A glutamate on a strand of dolichyl phosphate glucosyltransferase from Flavobacterium sits in the middle of this binding site, with helices to either side. Our binder is a nanobody that is modelled to lay its first binding loop, CDR1, across that strand.

The target, possibly a single domain of the enzyme: MKVLIVDNERHILTSLGRCLSDLGYEIECCDNTRDAVNSFNAFQPDLLIADISLSVVYPMVPMINKPKANRAGLEVIQYIRNVKKVSTPVMVVSCHSDERVFNKTFELGVNDYAKMPISISDIEARAKRLTSGIDNAIFSLN

The starting nanobody: QVQLVETGGGLVQPGGSLRLSCTASGFIFEFRSMTWYRQAPGKQRELVAVIGSSGDRTNYTDSVRGRFTISRDNTKNMVYLQMNSLKPEDTAVYYCNVGRSESWGQGTQVTVSS

Predicted starting complex, target first:
């Protein structure tokens, strides 16, 4: 199973990427929009894991003393939903429990929302549910 | 910024071998698939080989399958193309790429002639 991970924090990307790779997933990780769009088109992932919370909480230009705004997760989701018009499963992982983040995920047609901290076993369970054609297709149609 | 530098091209006789190298930077190399393309004079650039991020999965265009081998070294941020049993129709400029991005290096010329 192929998983694309998009986040602005490289240490989070490499840590999660290695953990999921050790579980047998084929992984690509991207920390910017251009790379993420390229990866989505070339890699054809079965699942997208993205953090969009910084884009929703800090929509303005980044300031020196604040976390750098990263819109890669949001922009790649918008690309696959609005430009490519595909239903690739999307899991959003966020360290914020802000209603604006939750409402934005609903508007984008995101399939799962998970709050950090989150265990690798929980991510794996969610990934299996989201990419199970039999389980997801049966329940979604019903 | 994506940077790609191809080396190892040259002039070789039919049936010969060459090993191309590509040094890559500006992305998380360990977690991105890499490709080789080639472009012959007057032709469109075409896909030659692809390798997954771990190096465990590869694929090739039919005209090179069994003759070319793509590999990578994630500790050195390098991708390689071993080209064996070279034919005149393999003559081209060879390019590496990250996935199928629009960022290109200068390429390396491979010329196969008697």
């Amino acid at each position: 199973m192929k998983v694309l991970i998009v986040d602005n924090e490289r240490h989070i990307l490499t840590s999660l990427g290695r953990c999921l790779s050790d579980l047998g997933y084929e992984i690509e990780c991207c920390d910017n929009t251009r790379d993420a769009v390229n990866s989505f088109n070339a890699f054809q992932p079965d699942l997208l894991i993205a953090d969009i919370s910084l884009s929703v909480v800090y929509p303005m230009v980044p300031m020196i003393n604040k976390p750098k705004a990263n819109r890669a997760g949001l922009e790649v989701i918008q690309y696959i939903r609005n430009v490519k018009k595909v239903s690739t499963p999307v899991m959003v992982v966020s360290c914020h429990s802000d209603e604006r983040v939750f409402n934005k995920t609903f508007e984008l047609g995101v399939n799962d929302y998970a709050k950090m901290p989150i265990s690798i076993s929980d991510i794996e369970a969610r990934a299996k549910r989201l990419t199970s054609g039999i389980d997801n297709a049966i329940f979604s149609l019903n | 910024q994506v940077q790609l530098v191809e080396t190892g091209g040259g002039l070789v006789q039919p049936g010969g071998s060459l090993r191309l190298s590509c040094t890559a930077s500006g992305f998380i190399f360990e977690f991105r698939s890499m490709t080789w393309y080639r472009q012959a004079p007057g032709k469109q650039r075409e896909l030659v080989a692809v390798i997954g991020s771990s190096g465990d999965r590869t694929n090739y265009t039919d005209s090179v399958r069994g003759r070319f081998t793509i590999s990578r070294d994630n500790t050195k941020n390098m991708v390689y193309l071993q080209m064996n049993s070279l034919k005149p129709e393999d003559t081209a400029v060879y390019y590496c790429n990250v996935g199928r991005s629009e960022s290109w290096g200068q390429g390396t010329q491979v010329t196969v002639s008697s």

Residues are numbered sequentially along each chain, without an antibody scheme. Nothing here is measured: the structures are predictions, and each edit's effect is inferred from how a model rates the interface.

That glutamate is the target's E28, and it meets both R32 and S33 of the binder. Nearby, the binder's E30 forms a salt bridge with target R18, and its S53 hydrogen-bonds to the backbone of target I27. Each candidate is built on the baseline, the best design so far, and compared with it.

We begin with F31->Y in CDR1. The binder's phenylalanine nestles against target T14, G17, R18, I27, E28 and C29, and shares a backbone hydrogen bond with C29. The edit is computed to be unfavorable, and the model cannot place the variant with confidence. Tyrosine adds only a hydroxyl, so this niche between helix and strand may lack the room or a polar partner for it.

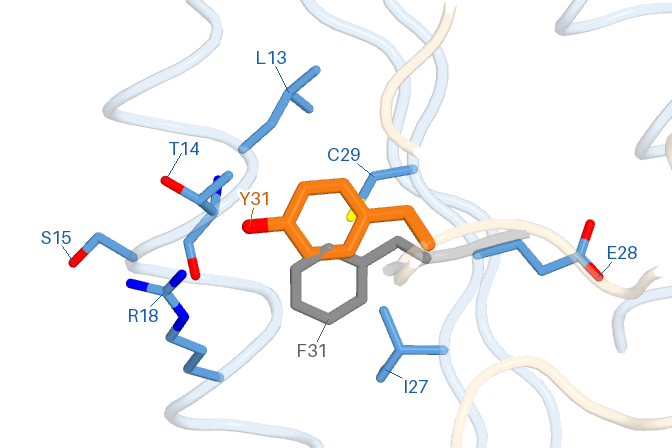
F31->Y near target T14, R18, I27 and C29, with the old side chain in gray, the new one in orange and target residues in blue. The close-ups each come from a single predicted structure, whose polar contacts are dashed; the text goes by what most predictions agree on, which may be fewer bonds.

Next is R57->I in CDR2, where the binder's arginine forms a salt bridge with target E26. Predicted affinity falls, and no reliable pose emerges. A short, greasy isoleucine cannot pair with a carboxylate, which probably accounts for the drop.

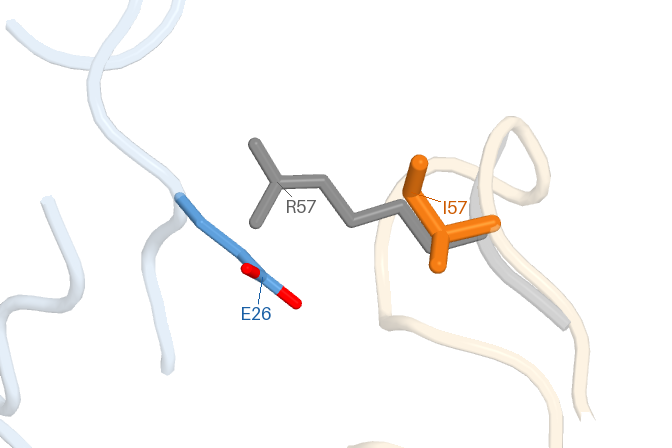
R57->I beside target E26.

F27->Y alters a CDR1 ring that only grazes target R10 and D35. This candidate underperforms in silico and leaves the docking uncertain. Such faint contacts don't explain the result, though the phenylalanine might help shape the loop.

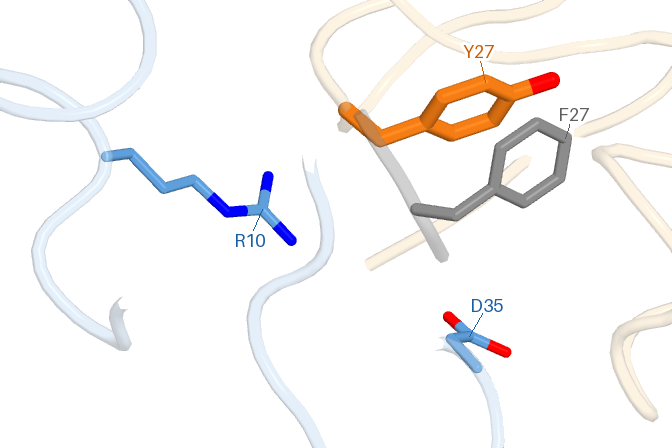
F27->Y with target R10 and D35.

One position along, I28->K replaces a binder isoleucine resting against target R10. The calculation disfavors it and settles on no clear binding mode. Lysine would bring a positive charge next to an arginine, a likely source of repulsion.

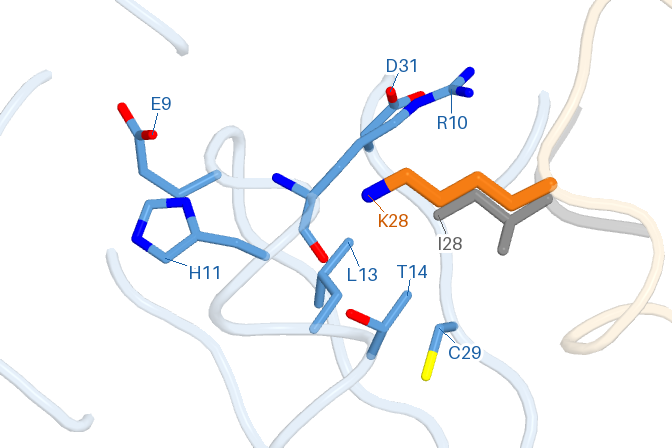
I28->K among target R10, L13, C29 and D31.

In CDR2, G52->N puts a side chain on a glycine that has only slight contact with target E26. Predicted affinity rises, and N52 joins the baseline. The new amide hydrogen-bonds to E26, plausibly helping by giving that acid another partner alongside the binder's R57.

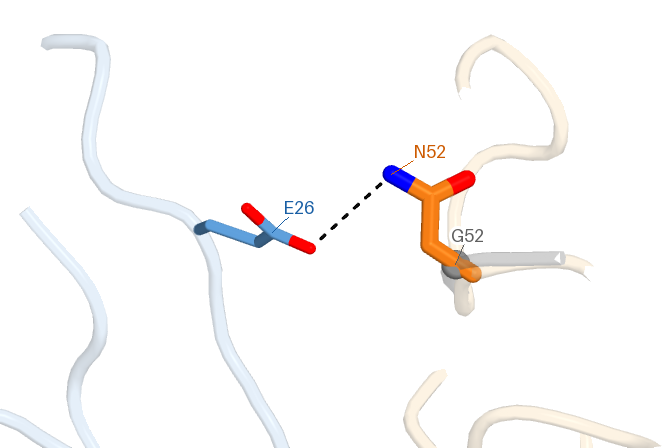
G52->N next to target E26.

The next candidate combines I28->Y and F31->L. In the baseline, the binder's I28 lies against target R10, L13 and C29, while F31 occupies its niche by T14, G17 and R18. The pair is computed to be strongly unfavorable, with no trustworthy pose. Tyrosine may crowd the first spot and leucine may underfill the second, but neither can be blamed individually.

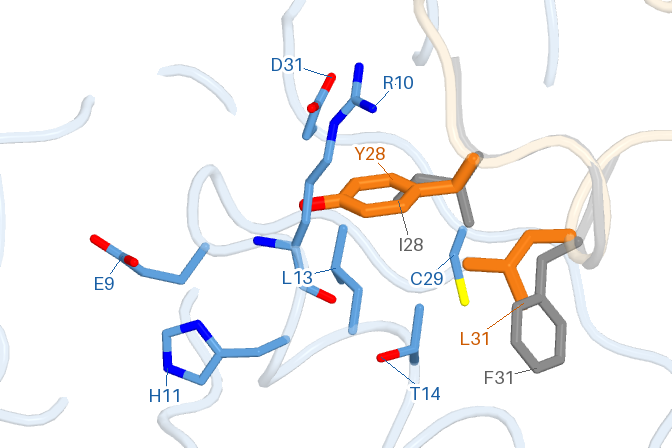
I28->Y and F31->L near target R10, L13, T14 and C29.

D56->S removes a negative charge from a CDR2 position with no consistent target contact. It outperforms the baseline in silico and is kept. Serine makes no lasting contact either, so the reason is unclear. Shedding an acid may suit a loop that faces the acidic stretch around target E26.

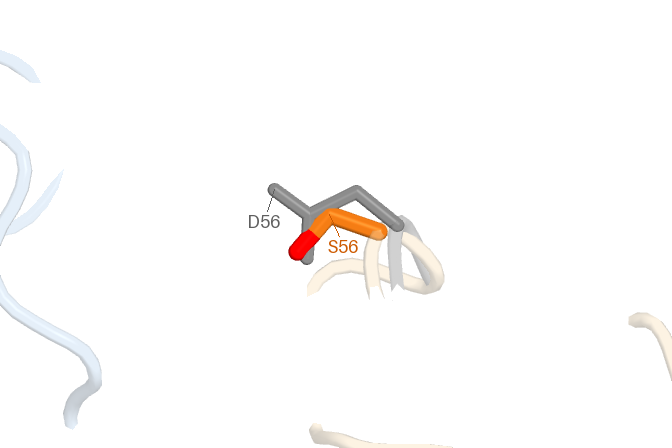
D56->S, with no target residue close enough to be drawn.

R32->N shortens a well-connected CDR1 side chain. The arginine forms salt bridges with target E28 and D35, hydrogen-bonds to N38, and packs against C30 and S39. Predicted affinity falls sharply, and the model loses confidence in the complex. Asparagine presumably lacks both the reach and the charge to link the two acids.

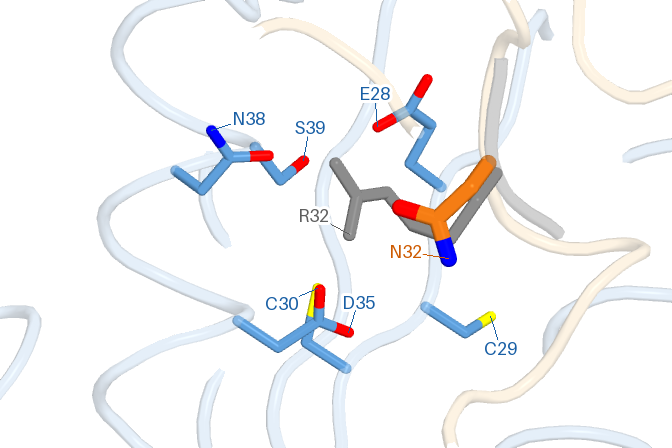
R32->N amid target E28, C30, D35, N38 and S39.

Over in CDR3, R100->G arrives together with E102->N. The binder's R100 leans on target A42 and makes a backbone hydrogen bond to N38, while its E102 just brushes target R34. The calculation favors this candidate, so both edits carry forward. G100 now only skims N38 and A42, and N102 stays marginally in touch with R34. Contacts don't explain the gain. The loop may sit more comfortably, but we cannot say which edit is responsible.

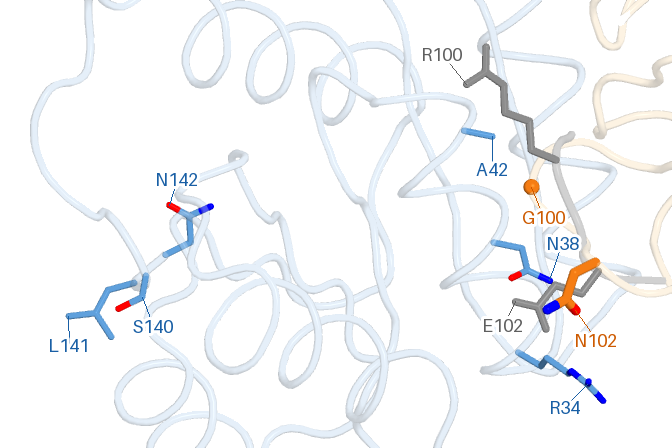
R100->G and E102->N near target R34, N38 and A42.

F27->Y returns on this updated baseline, where the binder's phenylalanine still lies at the fringe of target R10 and D35. It underperforms by a wide margin in silico. This time there is a pose to inspect, and tyrosine makes the same glancing contacts. With losses on two backgrounds, the hydroxyl seems to disturb something other than direct contact, perhaps the packing of CDR1 itself.

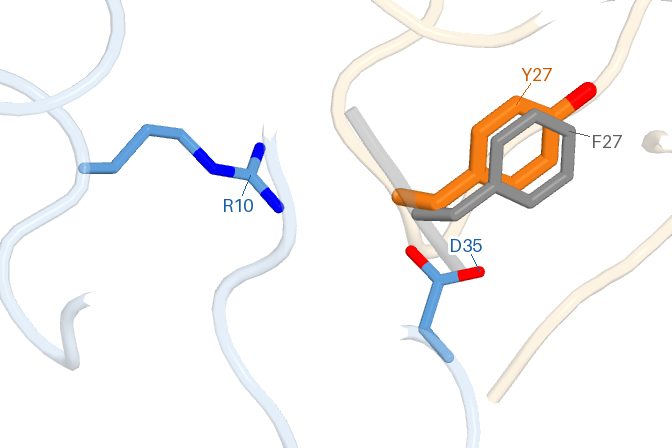
F27->Y beside target R10 and D35.

Then comes I28->M with V50->L. The binder's I28 currently touches target R10, L13, C29 and D31, whereas V50, by CDR2, has no regular partner on the target. The combination is computed to be favorable and becomes the baseline. M28 keeps R10, L13 and C29 but lets go of D31, and L50 remains out of steady contact. Elsewhere, the binder's N52 now packs against target E26, and its F31 eases off target I27. Flexible methionine may fit the patch better, or leucine may reposition CDR2, and the two effects cannot be separated.

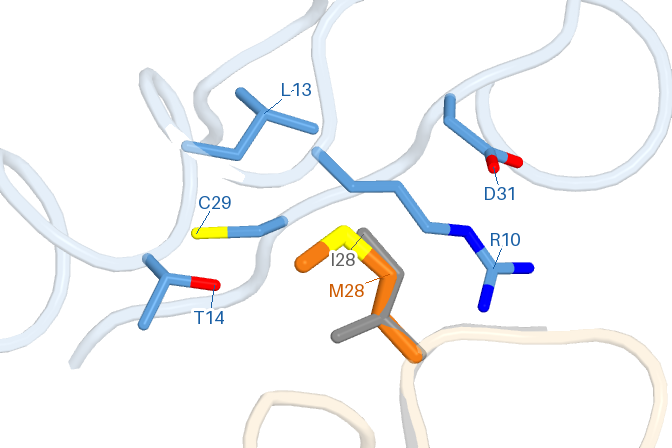
I28->M with target R10, L13, C29 and D31.

F27->L and S101->L change two peripheral binder residues, the first lightly touching target R10 and D35, the second target N38. Predicted affinity falls. Both leucines make the same faint contacts as their predecessors, but the binder's R32 no longer packs against target D35. A subtle shift in CDR1 would fit the earlier results at position 27, although either edit could be the cause.

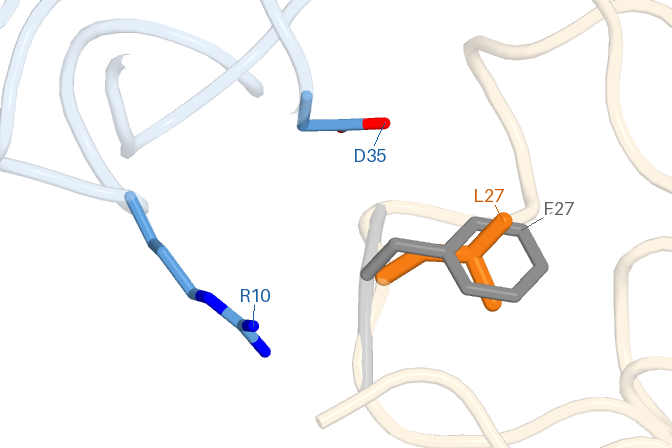
F27->L near target R10 and D35.

R57->H is paired with V98->K. The binder's R57 bridges to target E26 while sitting near the like charge of target K2, and V98, at the base of CDR3, scarcely reaches target D35. This candidate is disfavored by the calculation. K98 gains a salt bridge with D35, but H57 has no stable target contact. The binder's F31 also regains target I27, while its R32 loses packing on target C30. Giving up the bridge to E26 is a plausible cost, as with isoleucine earlier, though the lysine could also be unsettling R32.

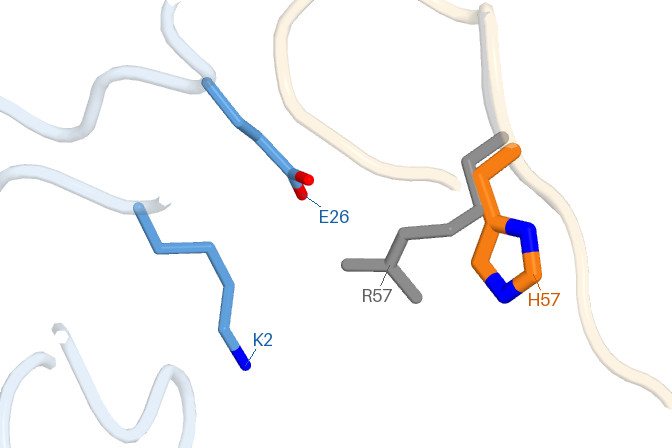
R57->H with target K2 and E26.

R32->Y and S101->F introduce two aromatic rings. The binder's R32 pairs with target E28 and D35 and lies along C30 and S39, while S101 is at the edge of target N38. The result is computed to be highly unfavorable, and no dependable pose is found. F101 may contribute, but tyrosine, like asparagine before it, offers no positive charge to the two acids.

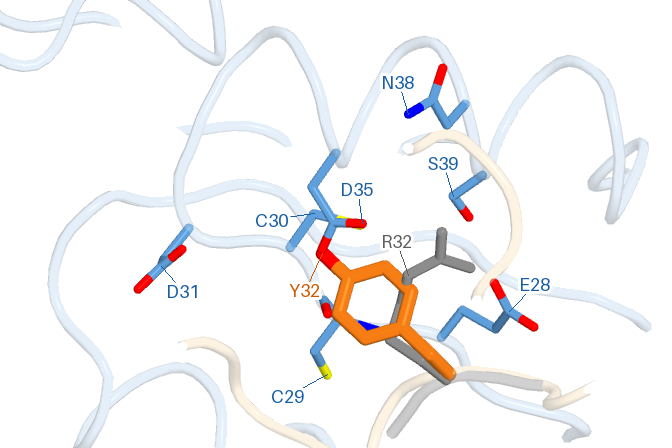
R32->Y among target E28, C30, D35 and S39.

S101->R changes that CDR3 serine alone, again starting from a slight contact with target N38. Predicted affinity is essentially unchanged, and the baseline stands. Arginine grazes N38 just as serine does, suggesting that it finds no useful partner there.

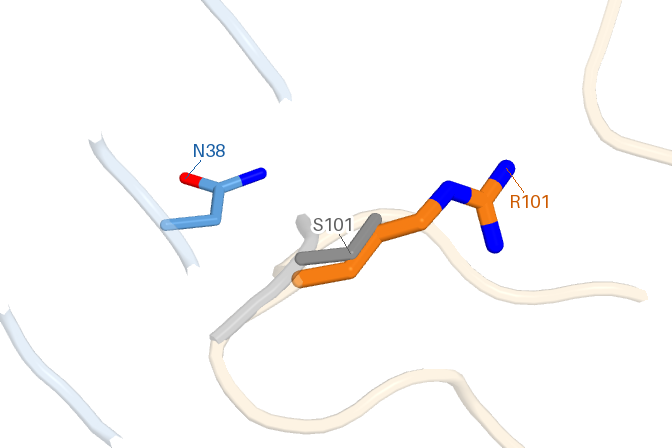
S101->R beside target N38.

The best design therefore carries I28->M, V50->L, G52->N, D56->S, R100->G and E102->N. It far outperforms the starting nanobody in silico, and its interface is predicted with confidence.

Its sequence: QVQLVETGGGLVQPGGSLRLSCTASGFMFEFRSMTWYRQAPGKQRELVALINSSGSRTNYTDSVRGRFTISRDNTKNMVYLQMNSLKPEDTAVYYCNVGGSNSWGQGTQVTVSS

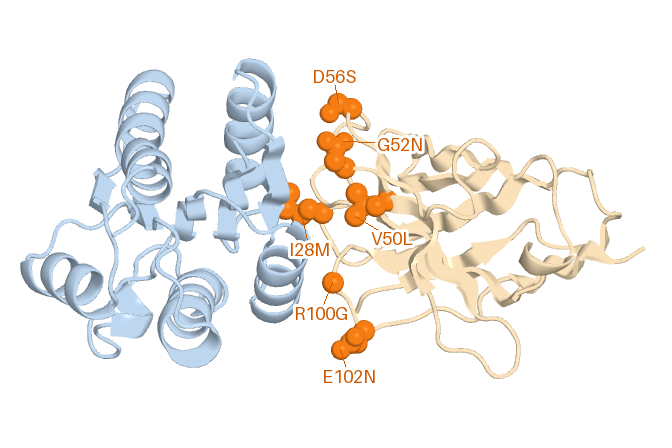
The whole final complex, with the target in pale blue, the binder in pale orange and side chains that differ from the start as orange spheres.

The predictions favor a binder that answers this target's acids with positive charges and hydrogen-bond donors. Binder position 32 calls for arginine, spanning target E28 and D35, with S33 also bonding to E28. Target E26 is best served by arginine at binder position 57 and asparagine at 52. The binder's E30 and S53, never varied, hold their modelled links to target R18 and the I27 backbone.

Beside these polar contacts, the calculations prefer hydrophobic side chains: phenylalanine at binder position 31, against target T14, G17 and R18, and methionine or isoleucine at 28, against target R10, L13 and C29. Phenylalanine is also preferred at binder position 27, despite its minimal contact. CDR3 contributes little directly, and serine at CDR2 position 56 is favored over an acid. The edits to avoid, on these predictions, are a hydroxyl on either CDR1 phenylalanine, a positive charge next to target R10, and replacements for R32 or R57 that give up their salt bridges.